# Designing a minibinder against a DUF86 domain-containing protein

The target is a DUF86 domain-containing protein from a Bacillota bacterium.

Target sequence: MLNEISGKLDTLEYYTEVLYVARSYRKEDFIGEPLIFGGTERYILLGIKEIKDICRLVGHYNGLMENDIANILDYLDDKKILKANLKLRFEKYLPIIKVDYLKYMDKEELYEIINEFIDCFSDFKICIESYYKKDKSLKTGAAV

Starting binder: MKKDRKVTDEDIKEFFYSLMNTFKDEFKDEDLSEEEKEALKIELSDYKFYYQESREANREAFA

Here is the predicted structure of the unmutated complex.
């Protein structure tokens, strides 16, 4: 279970690195390359999927019997697992992704928002890693 | 200074193969429905087309 979360965090980091590379290109090159702006949309959606899966695993591991992502985010925020306003930052993007909005978004606007996803994914990874380190410490102390 | 850089042919190639690996991984998911598999095949085909178009445009830049 913790190994599965760790693997998903590694995958999220990889997606974040690809987004960083995509944002490093000139705007005119980004909007002129369907492979790049279309691929950027895909990596954003993949990263959000990983975050959702990690949230469900963390909630499930803590005995939470909730499947609704909004309620899971509330739980993780109440437990101080999510920091840096991650609950509010992530909830801002959920409606956009649900309606396939990224596919039809102005490519100039897409280019500008990439950094928000990079920052959100990175901050989320740090929060889960901090929780994972704390949880391992508690388990180690209990077994002996 | 963080001046954005020009996309190169190598950048396009690297981005394409990275993207293809994400599809390879998704097709390994044994829980995919036939509808989900078909949607992935269509999306994959679109990216292959975009890659071909990008290569053709770059060759024509010197004409």
């Amino acid at each position: 279970m913790l190994n599965e979360i760790s693997g998903k965090l590694d995958t999220l980091e990889y997606y974040t690195e690809v987004l960083y590379v995509a944002r490093s290109y000139r705007k005119e090159d980004f909007i002129g390359e369907p492979l790049i702006f279309g691929g950027t949309e895909r990596y954003i959606l993949l990263g959000i999927k990983e975050i959702k899966d990690i949230c469900r695993l963390v909630g499930h591991y803590n005995g939470l019997m909730e499947n609704d992502i909004a309620n899971i985010l509330d739980y993780l925020d109440d437990k101080k697992i999510l920091k840096a306003n991650l609950k509010l930052r992530f909830e801002k993007y959920l409606p956009i992704i649900k309606v396939d909005y990224l596919k039809y978004m102005d490519k100039e606007e897409l280019y500008e928002i990439i950094n928000e996803f990079i920052d959100c994914f990175s901050d989320f990874k740090i929060c889960i890693e901090s929780y994972y380190k704390k949880d391992k410490s508690l388990k180690t102390g209990a077994a002996v | 200074m963080k001046k954005d850089r020009k996309v190169t042919d190598e950048d396009i190639k690297e981005f394409f193969y990275s993207l293809m690996n994400t599809f390879k991984d998704e097709f390994k998911d044994e829980d995919l429905s036939e509808e989900e598999k078909e949607a992935l095949k269509i999306e994959l085909s679109d990216y292959k087309f975009y890659y071909q178009e990008s290569r053709e445009a770059n060759r024509e830049a010197f004409a």

All structures and outcomes here are computed predictions, and none has been checked by experiment.

## R5L/K6L

The first candidate, R5L/K6L, ranks far lower than the starting design. In the binder's N-terminal loop, R5 lies against target Y25 and forms backbone-to-backbone hydrogen bonds with target S24 and R26. L5 loses these interactions, and L6 loses the faint contacts of K6. Leucine has the same backbone groups as arginine, so the missing bonds suggest that the loop has shifted.

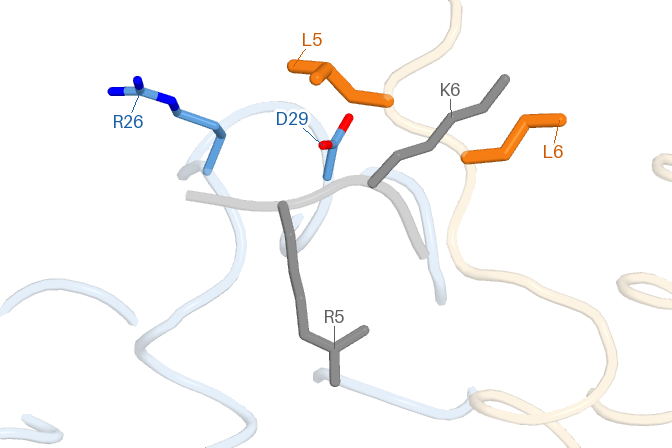
R5L/K6L near target R26 and D29, with the old binder overlaid on the new pose, old side chains in gray, new ones in orange and target residues in blue. Throughout, dashed lines are the polar contacts of just the one model drawn; some don't hold up in repeat predictions, and the text doesn't count them.

## K2H/D11E

K2H/D11E underperforms in silico against the starting design, which remains the incumbent. H2 gives up a glancing contact with target Y20, while E11 in helix 1 still meets target Y25. Binder R5, though unchanged, loses its backbone bonds and its contact with target Y25, which may explain the decline.

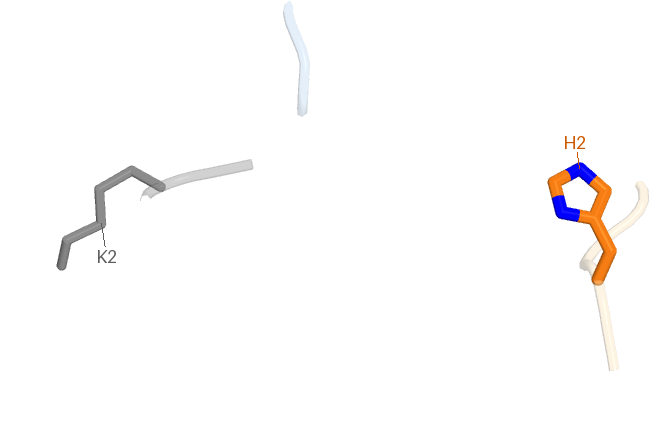
K2H, with the old binder overlaid on the new pose and no target residue near enough to draw.

## R5Y/Y47V

R5Y/Y47V is predicted to weaken binding. Y5 preserves the loop's backbone bonds, so these do not require arginine. In helix 2, Y47 covers target L35, G38, G39 and R42 and hydrogen-bonds to the G38 backbone, whereas V47 only grazes L35. Glycines leave room on a helix surface for a ring, and valine is probably too short to fill it.

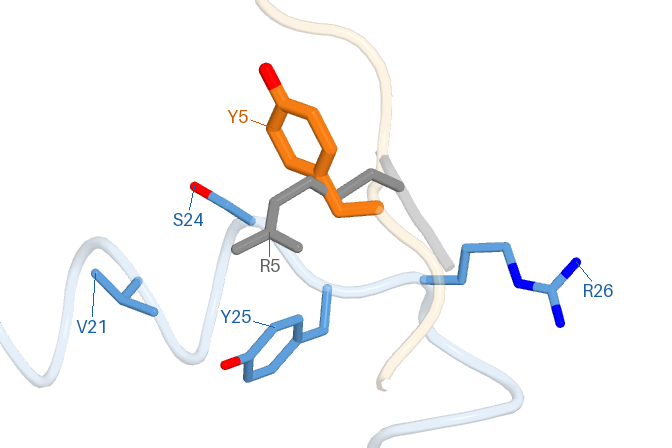
R5Y beside target V21, S24, Y25 and R26.

## L40Q/Y50I

With L40Q/Y50I, both in helix 2, the design ranks far below the incumbent. Q40 gains a hydrogen bond to target R42, and I50 rests against target P34 and L35 as the tyrosine does. These contacts do not explain the drop.

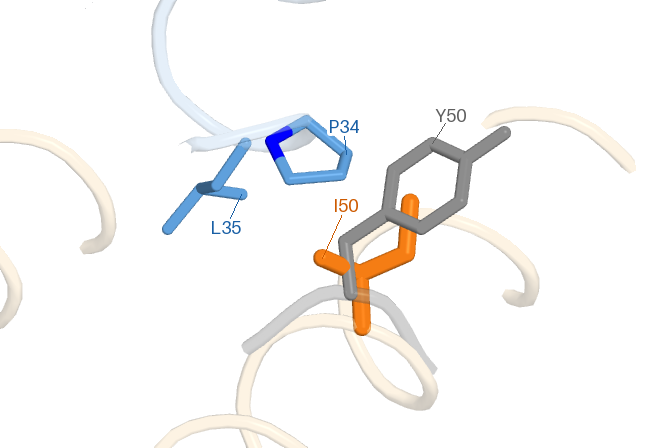
Y50I next to target P34 and L35.

## F15L/Y47N

F15L/Y47N heavily underperforms in silico. The binder can no longer be placed reliably on the target. In the incumbent, F15 of helix 1 sits among target V18, L35, I36, G39 and Y43, beside the surface covered by binder Y47. Removing both rings plausibly strips away too much nonpolar contact, though their separate costs are unknown.

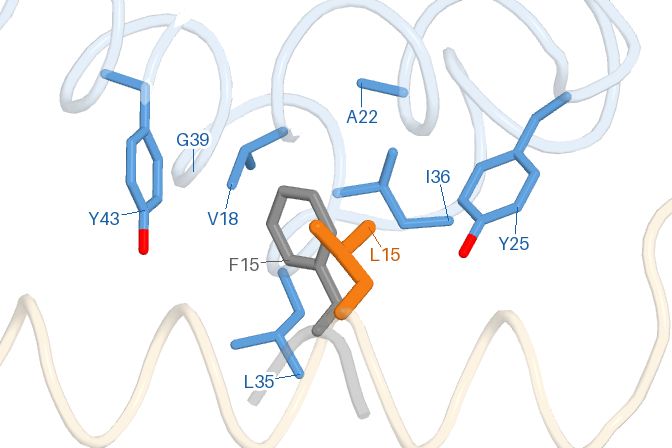
F15L among target residues including V18, L35, I36 and Y43.

## K2H/F23E

The pair K2H/F23E ranks much lower, and its bound arrangement is uncertain. In the incumbent, K2 hardly reaches the target, while F23 in helix 1 leans on target R42. Glutamate could in principle pair with that arginine, but it lacks the ring's broad nonpolar face, which may matter more here.

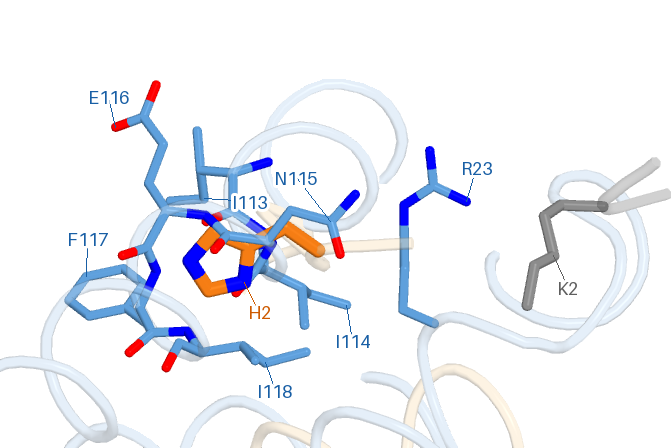
K2H overlaid on the earlier pose, near target R23 and I113 through I118.

## V7Y/L19V

V7Y/L19V ranks about level with the incumbent and is not kept. In the loop, Y7 retains contact with target Y25 and D29 and adds E33. In helix 1, V19 still meets target G39, R42 and Y43 but loses L35 and the backbone hydrogen bond to Y43. Elsewhere, new salt bridges to target K49 and K103 accompany other lost contacts, so gains and losses may cancel.

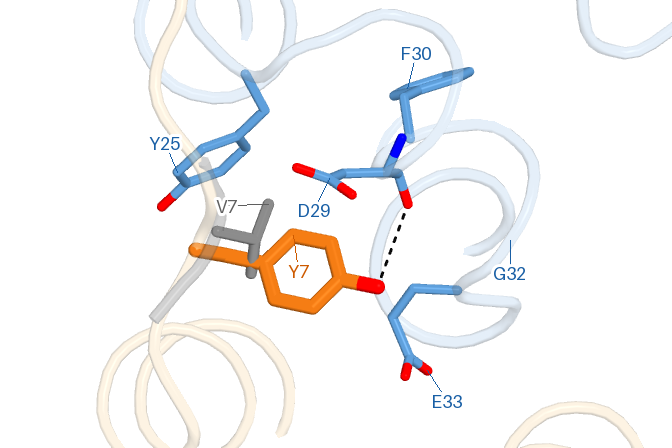
V7Y near target Y25, D29 and E33.

## D4R/D11E

Predicted binding weakens sharply with D4R/D11E. The binder's loop residue D4 lies against target R26 and hydrogen-bonds to target Y111, while R4 merely brushes R26. E11 keeps its contact with target Y25. Since the earlier D11E candidate suffers less, suspicion falls on placing a positive charge beside the target's arginine.

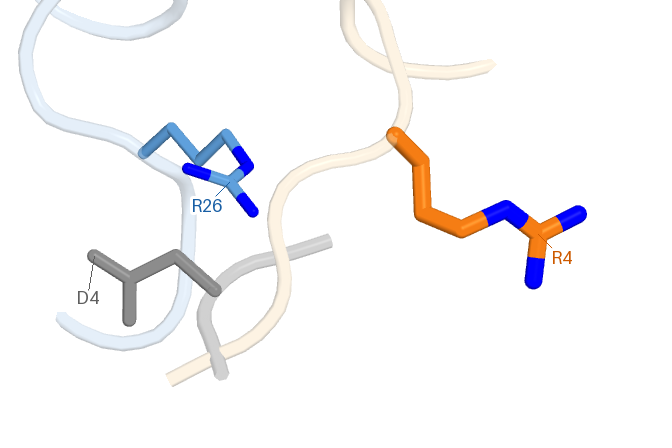
D4R beside target R26, with the old binder overlaid on the new pose.

## F27L/Y50R

F27L/Y50R outperforms the starting design in silico and becomes the incumbent. Position 27 in helix 1 makes no lasting target contact with either side chain. R50 keeps the contacts with target P34 and L35 and adds a hydrogen bond to the P34 backbone, although binder I12 loses touch with target I36. Arginine's long stem and hydrogen-donating tip seem to suit this site, but an indirect contribution from L27 remains possible.

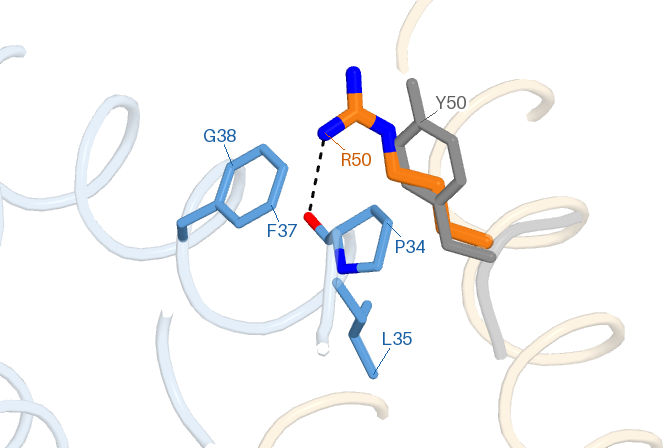
Y50R with target P34, L35, F37 and G38.

## L19K/E26Q

L19K/E26Q ranks far lower than the new incumbent and yields no dependable model of the complex. In the incumbent's helix 1, L19 lies over target G39, R42 and Y43, and E26 forms a salt bridge with R42. Adding a positive charge near that arginine while neutralizing its partner is probably unfavorable.

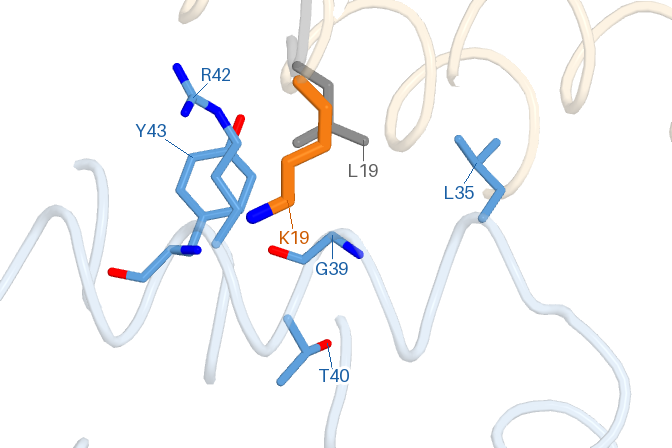
L19K overlaid on the earlier pose, near target L35, G39, R42 and Y43.

## V7I/Y47F

V7I/Y47F is predicted to strengthen binding, and both changes join the incumbent. The larger I7 keeps the loop's interactions with target Y25 and D29 and also reaches target I36. F47 covers the same target residues as tyrosine without the hydrogen bond to G38, suggesting that the ring matters more than the hydroxyl. Binder L19 loses contact with target L35. Either change, or both, could supply the gain.

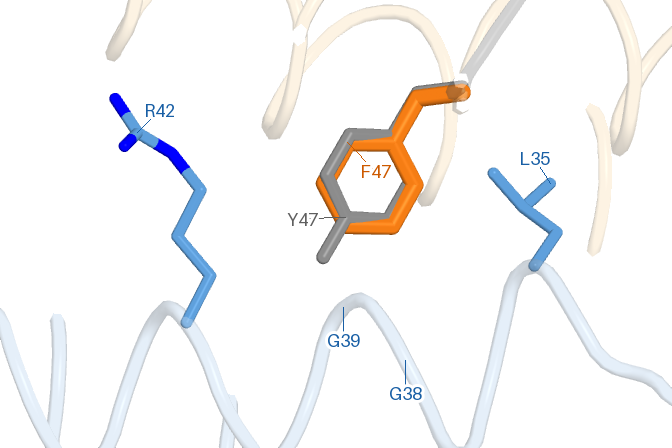
Y47F against target L35, G38, G39 and R42.

## E26V/F47R

E26V/F47R underperforms the updated incumbent by a wide margin in silico, leaving the binder's placement unresolved. V26 cannot form the salt bridge to target R42, and R47 would replace the ring beside that arginine with a like charge. Repulsion and lost packing are both plausible causes.

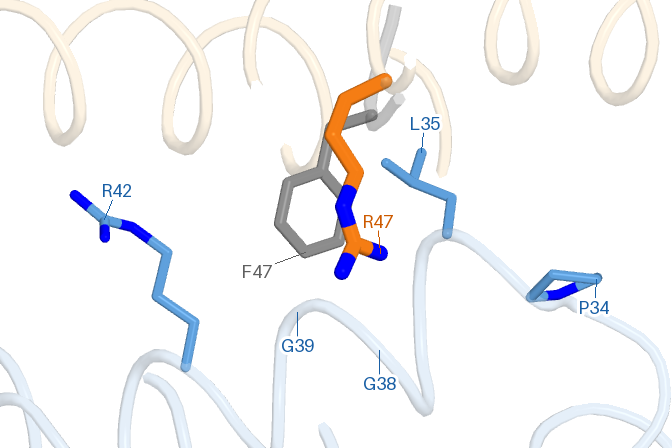
F47R overlaid on the earlier pose, near target L35, G38, G39 and R42.

## L19I/R50E

The candidate L19I/R50E ranks lower. I19 touches target L35 and G39 but loses R42 and Y43. E50 stays against target P34 and L35 without the hydrogen bond to the P34 backbone, consistent with a carboxylate having no hydrogen to donate. Binder S18 also loses its bond to target Y14, so the cost may be spread over both helices.

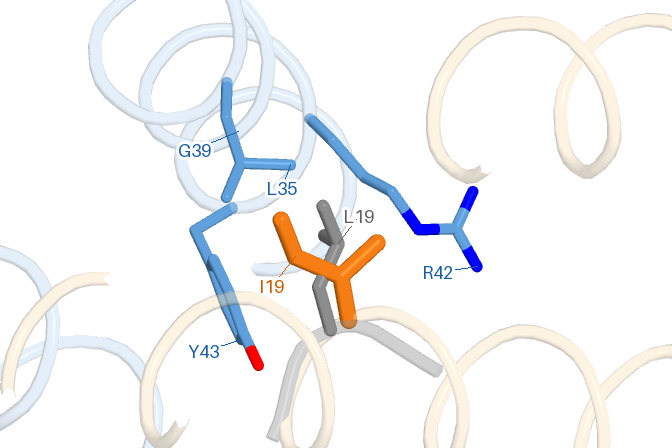
L19I with target L35, G39, R42 and Y43.

## F15L/S18H

Weaker binding is predicted for F15L/S18H, both in helix 1. L15 retains target L35 and I36 but no longer reaches V18, G39 or Y43. S18 hydrogen-bonds to target Y14 and Y43, whereas the bulkier H18 bonds only to Y14. Binder L19 loses its backbone bond to target Y43, and binder D4 loses a salt bridge that the incumbent makes with target R23. A looser hold around target Y43 may account for much of the decline.

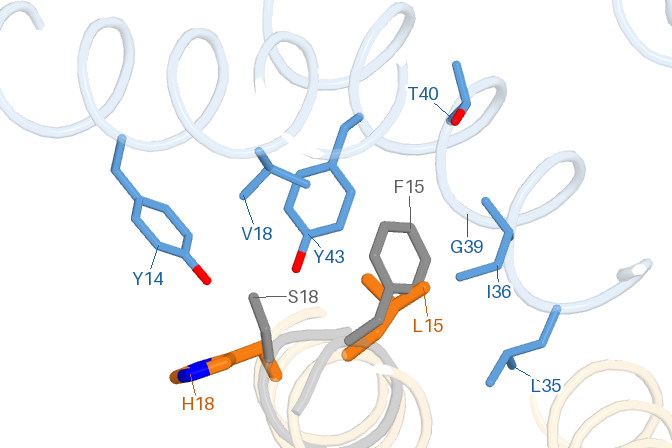
F15L/S18H among target residues including Y14, V18, L35, I36 and Y43.

## R5Q/F23N

R5Q/F23N ranks far beneath the incumbent, with no reliable bound structure. Glutamine could in principle keep the loop's backbone bonds, while the small, polar N23 is unlikely to replace a ring against target R42. The result echoes K2H/F23E, although neither candidate isolates position 23.

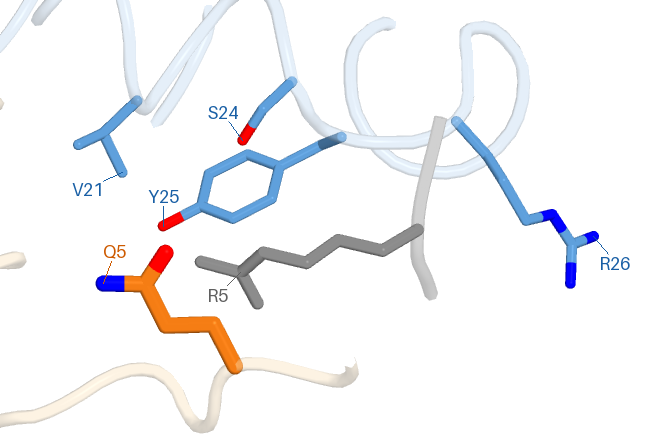
R5Q overlaid on the earlier pose, beside target V21, S24, Y25 and R26.

## K3Y/E26I

K3Y/E26I leaves predicted binding essentially unchanged, and the incumbent stays. Y3 in the loop makes fuller contact with target S24, and I26 trades the salt bridge to target R42 for nonpolar contact with target L46. That bridge therefore appears replaceable, which suggests that L19K and F47R drive the earlier losses involving position 26.

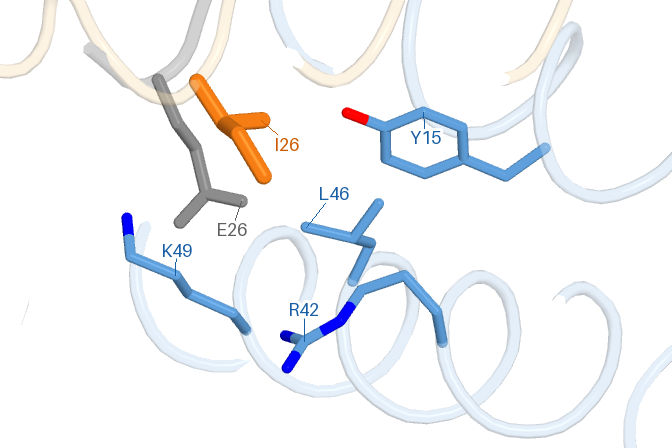
E26I near target Y15, R42, L46 and K49.

## F15E/L19G

F15E/L19G is predicted to weaken binding greatly. Of the phenylalanine's target neighbors, E15 keeps only I36, and G19 retains just its backbone bond to target Y43. Binder F16 also loses target L35. Putting a charge in a nonpolar patch while deleting a neighboring side chain probably undoes the center of the interface.

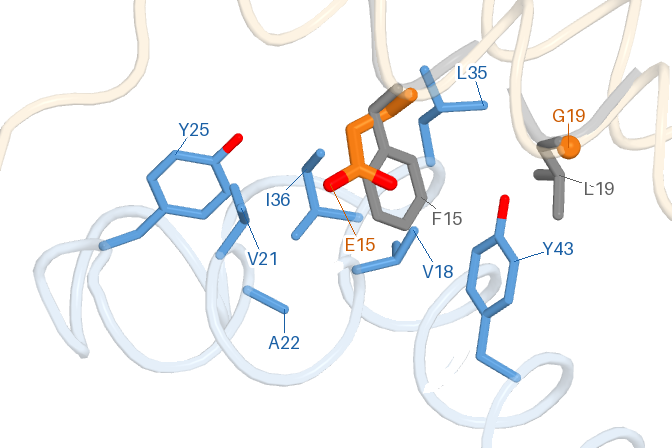
F15E/L19G with target residues including V18, L35, I36 and Y43.

## The final design and what the target favors

The best design carries V7I/F27L/Y47F/Y50R. It ranks higher than the starting binder, and its interface is modelled with confidence.

Final binder: MKKDRKITDEDIKEFFYSLMNTFKDELKDEDLSEEEKEALKIELSDFKFRYQESREANREAFA

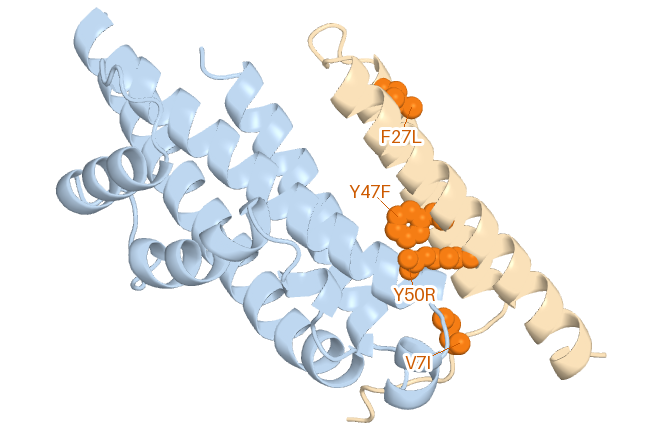
The whole final complex, with the target in pale blue, the binder in pale orange and side chains that differ from the start as orange spheres.

The predictions favor nonpolar cover over the target helix from L35 to Y43. That means aromatic rings at binder positions 15 and 47, probably another at 23 against target R42, and leucine at 19, where valine is tolerated alongside V7Y. Around this center, they favor hydrogen-bonding side chains: a small S18 for target Y14 and Y43, and a long donor, R50, for the target's P34 backbone. Position 26 appears to accept either glutamate or isoleucine.

In the binder's loop, the favored pattern is an acidic D4 near target R23 and R26, backbone pairing from position 5 to target S24 and R26, and a hydrophobic I7 reaching target I36.

The predictions argue against shrinking or charging the central rings, putting lysine or glycine at 19, adding positive charge beside target R26 or R42, and disturbing the loop's backbone bonds. Because every candidate carries two changes, each preference at a single position remains an inference.